# Substitutions in a minibinder designed against CheW

The target is the chemotaxis protein CheW from Chungangia koreensis. Its site combines strands, loops and a little helix, and presents hydrophobic side chains among polar and charged ones. The binder is a helical design of 90 residues.

Target sequence: MGEEVTMKIVVFQLKGKNYGVELQYIRSIEKVREIRELPQTPVFFRGIINMRGEIISIIDLAEYFNLGKISFSEENFVIITQHDDLVVGLMVDVATDVLDIDSSLINETPSIITEKYIEGILNLEDKMIVMLNLPAILERDEIMKAKDLSELAN

Starting binder: MLREEAEELVREYEEIVENNPSLLDSFYFKPVVFGIGALENMLKNGASDDKLRKQLRFIVRIIREMEDDFDEEEKKAVEELKELAERILQ

Predicted structure:
Amino acid sequence: MGEEVTMKIVVFQLKGKNYGVELQYIRSIEKVREIRELPQTPVFFRGIINMRGEIISIIDLAEYFNLGKISFSEENFVIITQHDDLVVGLMVDVATDVLDIDSSLINETPSIITEKYIEGILNLEDKMIVMLNLPAILERDEIMKAKDLSELAN
Amino acid sequence: MLREEAEELVREYEEIVENNPSLLDSFYFKPVVFGIGALENMLKNGASDDKLRKQLRFIVRIIREMEDDFDEEEKKAVEELKELAERILQ
Repeated sequence: MGEEVTMKIVVFQLKGKNYGVELQYIRSIEKVREIRELPQTPVFFRGIINMRGEIISIIDLAEYFNLGKISFSEENFVIITQHDDLVVGLMVDVATDVLDIDSSLINETPSIITEKYIEGILNLEDKMIVMLNLPAILERDEIMKAKDLSELAN
Repeated sequence: MLREEAEELVREYEEIVENNPSLLDSFYFKPVVFGIGALENMLKNGASDDKLRKQLRFIVRIIREMEDDFDEEEKKAVEELKELAERILQ
């Protein structure tokens, strides 16, 4: 008897493609009207938001992956993430669903591959989902510096 | 024979990445690396023709889903792999 290992993921889109992250790293999914831009920031840093007194750095995830900048709109999708003490908002094109998946369906990285941002590819009947390694992304020096920028803007 | 043809795809992939190792570091190309890596593991483990065929179809799907995100070198590389996979599946 193979024990099925299920996981919950949040599915979102960047430039029409489906991506997934494990729900355990997600504090909330927000639609925000205004993101306050700051001067002299990295190209993927879109600015900050104030959530009930908490200043949160907003990273354009599409720009971070060099997929092209997400356009500001009247409602911007932001996934508020948390890993240890690091809280960062990820701007995405659309946040769509929370799914329960069988992790055995993921085509996982062969051990020889050094990619850190993608942990696997999930092949569902109607779509493909690129599974992201959120801890690896959040721990990058560039993302850590964006957190420092939000602290300065406070 | 399907197994031999799938092994040819893996060898073509290996030659492509040997000639352009930066592909292995590309975010856009990485899904292709995962798909072919799984095919290689299936070949190593003696997977059935049915499983090999399903994986080849998935590799083609990966390339089609990602193709508008590829740069010119990536497009050239995946087109070679996609064409070979499609011939094998005919």

All structures and binding outcomes here come from computation, not experiment. Each candidate is made from, and compared with, the best design so far, called the template. Substitutions are always in the binder.

## Tyrosine 28 to methionine and isoleucine 62 to proline

Tyr28, in helix 3, lies against target Leu67 and hydrogen-bonds to the backbone of target Asn66. Ile62, in helix 4, touches target Met128. In summary, the pair is a large predicted setback. No reliable binding arrangement emerges. Proline may disrupt helix 4, although the two substitutions are not tested separately.

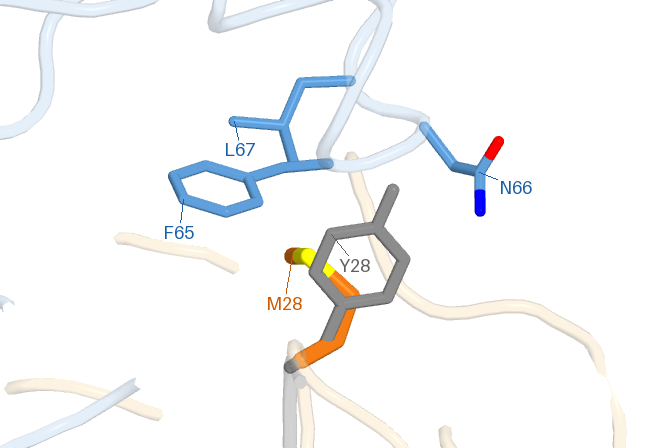
Tyrosine 28 to methionine near target Phe65, Asn66 and Leu67, with the old side chain gray, the new one orange and target residues blue. Only one of the repeated predictions is pictured each time, with dashes for its possible hydrogen bonds; the text follows the consensus of the predictions, so the two can differ.

## Lysine 30 to arginine

Lys30, in helix 3, rests on target Ile118. Carrying arginine, the binder is predicted to bind about as well as the template. Arg30 keeps that contact, reaches target Ile113 and hydrogen-bonds to the backbone of target Glu115. The added contacts bring no evident benefit, and lysine stays.

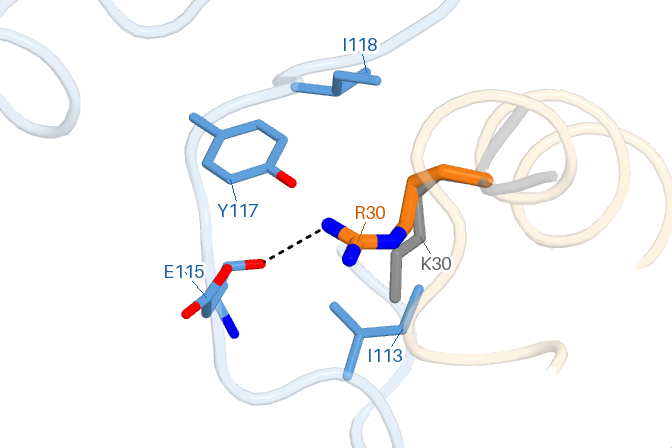
Lysine 30 to arginine near target Ile113, Glu115 and Ile118.

## Phenylalanine 58 to glutamine

Phe58, in helix 4, contacts target Asn107, Ile121, Asn123 and Met128. The predicted outcome of glutamine here is a loss of binding. The candidate cannot be placed with confidence, perhaps because a polar amide covers the target's isoleucine and methionine less well than an aromatic ring.

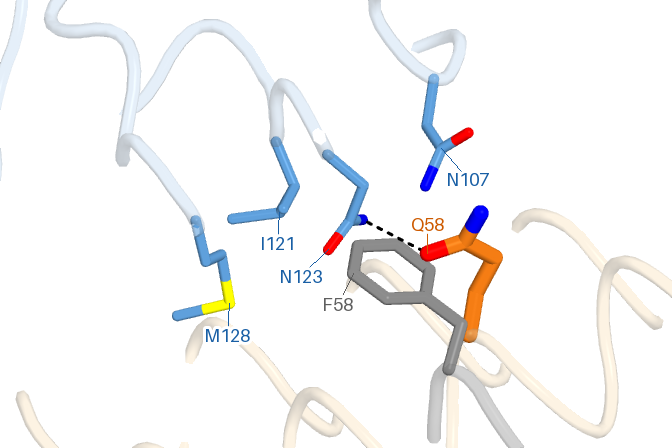
Phenylalanine 58 to glutamine near target Asn107, Ile121, Asn123 and Met128.

## Phenylalanine 27 to leucine

Phe27, in helix 3, sits among target Tyr19, Phe65 and Ile118. Grafting leucine onto the template loosens its modelled grip. The bound position becomes uncertain. Since leucine is also hydrophobic, the ring's size and flat shape probably matter in this aromatic patch.

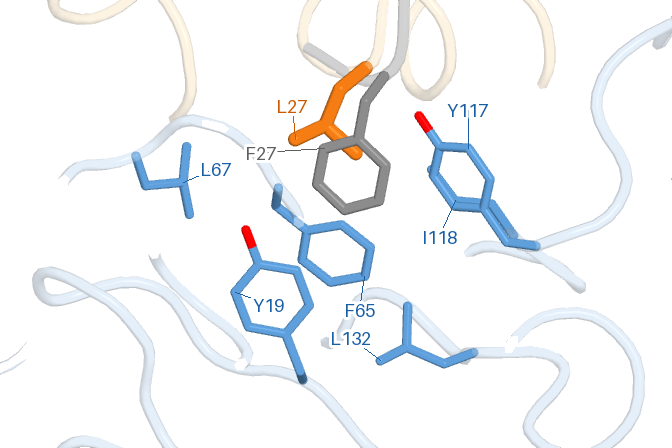
Phenylalanine 27 to leucine near target Tyr19, Phe65 and Ile118.

## Phenylalanine 58 to tryptophan and arginine 61 to phenylalanine

Phe58 covers the patch around target Ile121. Arg61, a turn along helix 4, hydrogen-bonds to target Asn123 and the Leu124 backbone, and touches target Lys127. With both substitutions, the complex is expected to form less readily. No dependable structure results. Crowding at position 58, lost hydrogen bonds at position 61, or both could be responsible.

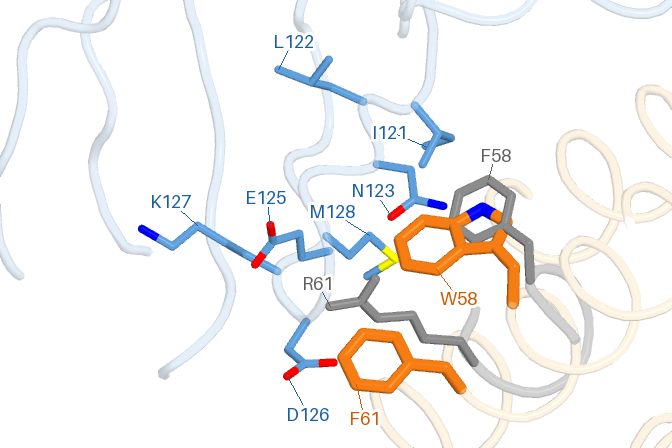
Phenylalanine 58 to tryptophan and arginine 61 to phenylalanine near target Ile121, Asn123, Lys127 and Met128.

## Aspartate 25 to asparagine

Asp25, in helix 2, has no persistent contact with the target. With asparagine, the binder's predicted hold is essentially unchanged. Asn25 also finds no steady partner, suggesting that this charge matters little. The starting design remains the template.

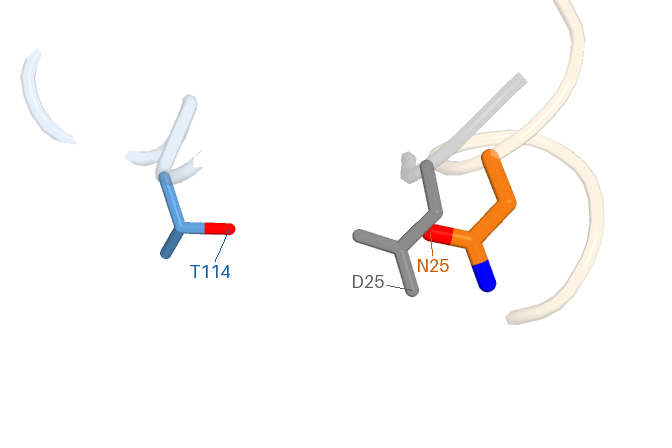
Aspartate 25 to asparagine, shown with target Thr114.

## Glycine 37 to valine and aspartate 69 to glutamate

Gly37, in helix 3, only grazes target Pro110, while Asp69, in helix 4, forms a salt bridge with target Lys17. In sum, the prediction is an improvement, and this candidate becomes the template.

Val37 rests against target Pro110, and Glu69 touches target Lys17 without the salt bridge. Binder Glu65 gains a backbone hydrogen bond with that lysine, while binder Phe27 loses contact with target Ile118. Valine plausibly supplies nonpolar surface that glycine lacks, but neither substitution can be credited alone.

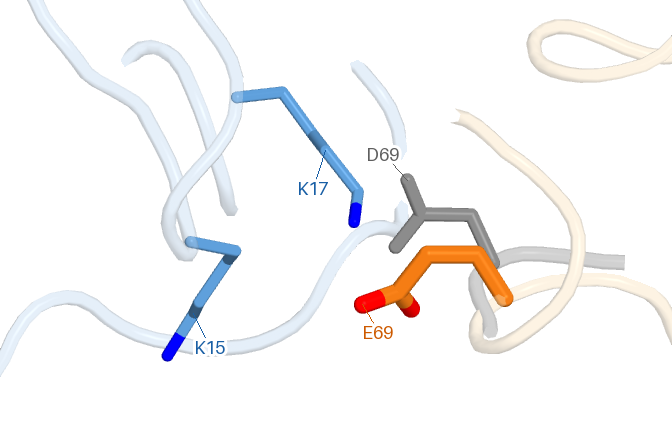
Aspartate 69 to glutamate near target Lys15 and Lys17.

## Arginine 61 to glutamine and glutamate 65 to serine

Arg61 hydrogen-bonds to target Asn123 and Leu124. Glu65, also in helix 4, lies against target Met128 and has its backbone hydrogen bond with target Lys17. Carrying both substitutions, the binder is predicted to be much weaker than the template. Its placement is unresolved; the shorter side chains may fail to reach their partners.

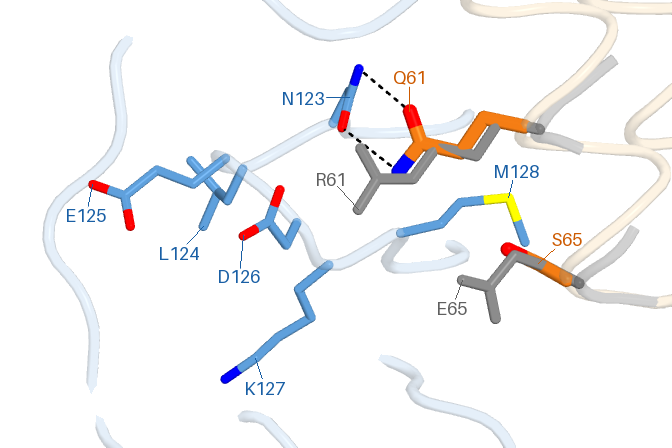
Arginine 61 to glutamine and glutamate 65 to serine near target Asn123, Leu124 and Met128.

## Valine 33 to alanine and methionine 66 to lysine

Val33, in helix 3, contacts target Pro110 and Ile113. Met66, in helix 4, just brushes target Met128 and Val130. The computed outcome is a large loss of binding, with no trustworthy bound structure. Alanine removes nonpolar surface and lysine brings charge near hydrophobic residues, and either could be costly.

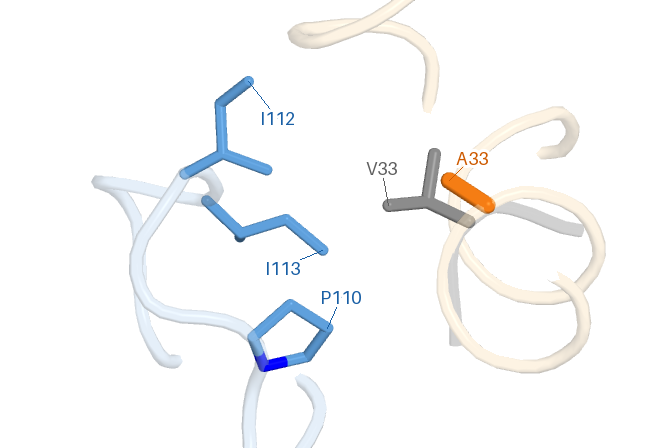
Valine 33 to alanine, overlaid on the template's pose, near target Pro110, Ile112 and Ile113.

## Phenylalanine 27 to tryptophan and phenylalanine 58 to tyrosine

In this template, Phe27 touches target Tyr19, Phe65, Leu67 and Tyr117, and Phe58 touches target Ile121, Asn123 and Met128. Grafting on both substitutions greatly loosens the predicted grip. The new contacts cannot be assigned reliably. One or both patches may lack room for a larger, more polar ring.

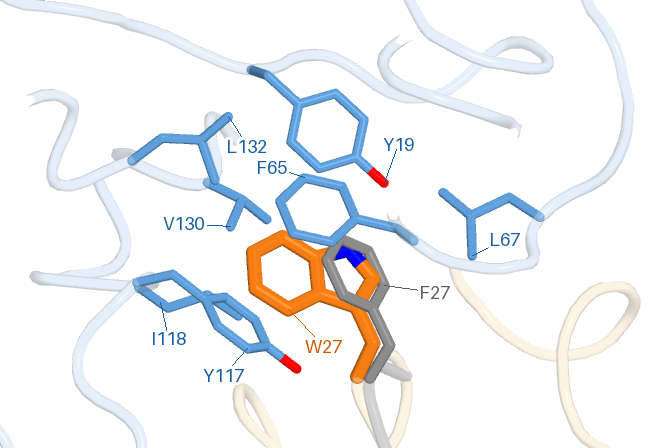
Phenylalanine 27 to tryptophan, overlaid on the template's pose, near target Tyr19, Phe65, Leu67 and Tyr117.

## Proline 31 to leucine

Pro31, in helix 3, contacts target Ile121. If it becomes leucine, the complex is expected to form far more readily, and this candidate is the new template.

Leu31 reaches target Ile118 and Val130 as well as Ile121. Binder Phe27 regains target Ile118 as binder Lys30 loses it, and binder Met66 now touches target Lys17. Leucine probably fills the hydrophobic surface better, and its backbone amide hydrogen, absent in proline, may steady the helix.

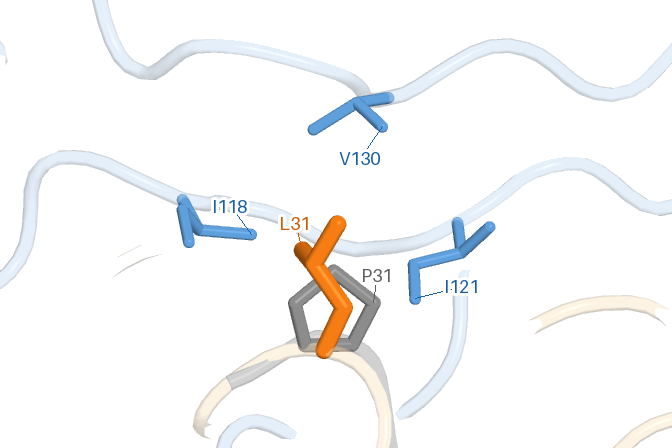
Proline 31 to leucine near target Ile118, Ile121 and Val130.

## Glutamate 14 to tyrosine and arginine 61 to tryptophan

Glu14, in helix 1, makes no lasting target contact, whereas Arg61 hydrogen-bonds to target Asn123 and Leu124. With these substitutions, the modelled hold loosens sharply.

Tyr14 likewise has no steady partner. Trp61 touches target Asn123, Lys127 and Met128 and hydrogen-bonds to target Asp126. Binder Lys30 meets target Glu115, while binder Phe58 loses target Met128. The new contacts may be a poor exchange for arginine's hydrogen bonds, although Tyr14 could also contribute.

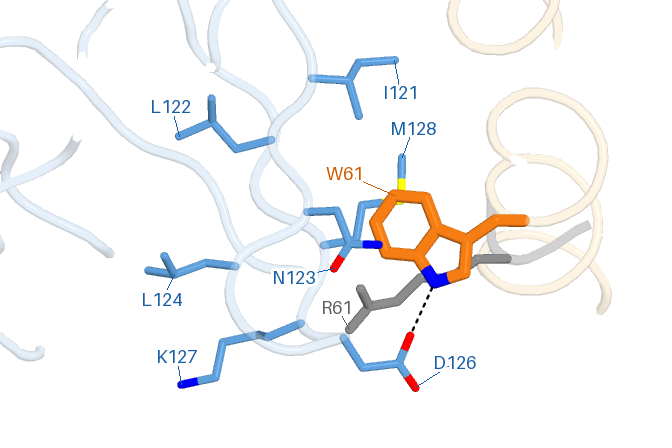
Arginine 61 to tryptophan near target Asn123, Asp126, Lys127 and Met128.

## Arginine 61 to tryptophan and methionine 66 to tryptophan

Arg61 bonds to target Asn123 and Leu124, and Met66 leans on target Lys17. Taken together, the substitutions are predicted to be neutral, and the template is kept.

Trp61 lies against target Lys127 and Met128, and Trp66 spans target Lys17, Ile121, Met128 and Val130. Among other shifts, binder Lys54 gains a salt bridge with target Glu125, while binder Asp68 loses one with target Lys17. Gains and losses may cancel.

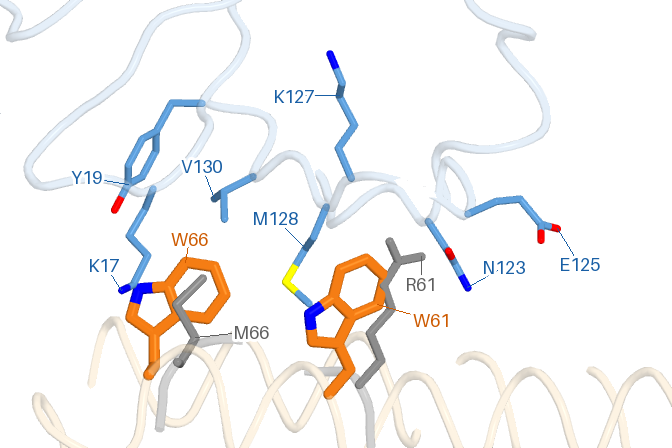
Arginine 61 and methionine 66 to tryptophan near target Lys17, Lys127, Met128 and Val130.

## Phenylalanine 27 to alanine and glutamate 69 to phenylalanine

Phe27 nestles among target Tyr19, Phe65, Leu67 and Ile118, and Glu69 touches target Lys17. Carrying this pair, the binder is expected to bind much more weakly than the template. No convincing complex is found. Losing the ring at position 27 is a likely cause, given the leucine result there, but Phe69 may share the blame.

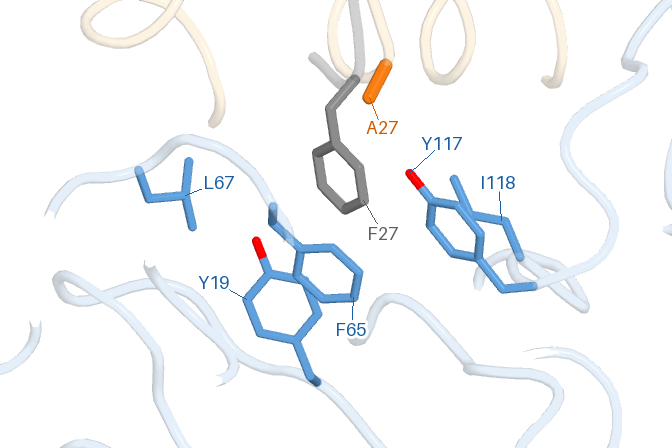
Phenylalanine 27 to alanine near target Tyr19, Phe65, Leu67 and Ile118.

## Arginine 61 to tryptophan

Arg61, with its hydrogen bonds to target Asn123 and Leu124, is now replaced alone. The predicted outcome is a loss of binding. Trp61 contacts target Asn123, Lys127 and Met128 without those bonds, and binder Phe58 loses target Asn123 and Met128, suggesting that the rings compete for one surface.

Set against this result, the earlier pairs imply that, alongside Trp61, Trp66 helps and Tyr14 harms. The contacts do not explain the tyrosine's effect.

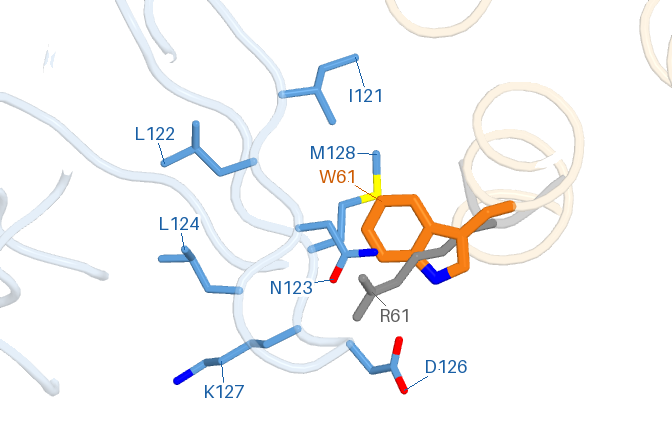
Arginine 61 to tryptophan near target Asn123, Leu124, Lys127 and Met128.

## Tyrosine 28 to proline and methionine 66 to tryptophan

Tyr28 rests on target Leu67, and Met66 on target Lys17. With both substitutions, the predicted hold tightens, and the candidate becomes the template.

Pro28 scarcely reaches target Leu67, but Trp66 contacts it along with target Lys17 and Tyr19. Binder Glu69 shifts from target Lys17 to Leu67, binder Lys30 hydrogen-bonds to target Tyr117, and binder Arg61 touches target Met128. The broad indole ring may more than replace the tyrosine's packing, although proline's contribution is not isolated.

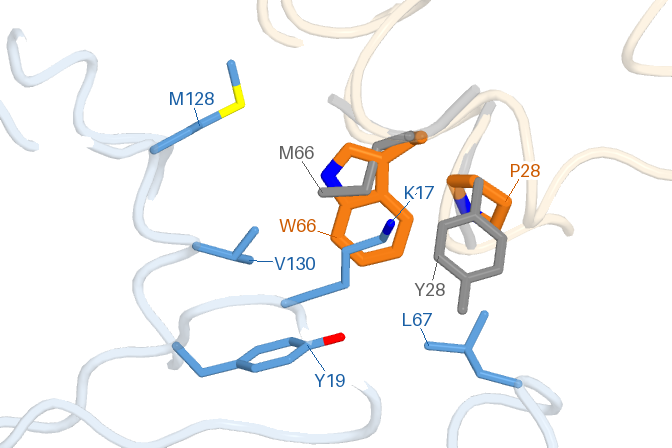
Methionine 66 to tryptophan and tyrosine 28 to proline near target Lys17, Tyr19 and Leu67.

## The resulting design and the target's preferences

This last candidate is the best overall, with a confidently modelled interface and far better predicted binding than the start. It carries Pro28, Leu31, Val37, Trp66 and Glu69.

Final binder: MLREEAEELVREYEEIVENNPSLLDSFPFKLVVFGIVALENMLKNGASDDKLRKQLRFIVRIIREWEDEFDEEEKKAVEELKELAERILQ

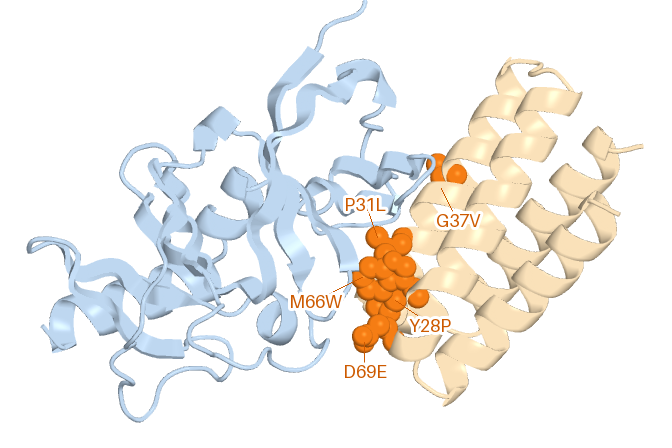
The final complex, with the target pale blue, the binder pale orange and side chains that differ from the start as orange spheres.

The predictions favor a hydrophobic face on binder helix 3. Phenylalanine suits position 27, against target Tyr19 and Phe65, and leucine at 31, over target Ile118, Ile121 and Val130, gives the clearest single gain. Binder Val33, Phe34 and Val37 cover the loop around target Pro110, although none is tested alone.

On binder helix 4, they favor phenylalanine at 58 and isoleucine at 62 against target Ile121 and Met128, arginine at 61 for hydrogen bonds to target Asn123 and Leu124, and probably tryptophan at 66. Binder Glu65 and Asp68 provide polar contacts with target Lys17.

The predictions argue against replacing the phenylalanines at 27 and 58 or trading Arg61 for an aromatic residue. Alanine at 33, proline at 62, serine at 65 and lysine at 66 also look risky, though each appears only in a pair. Added contacts alone do not ensure better predicted binding.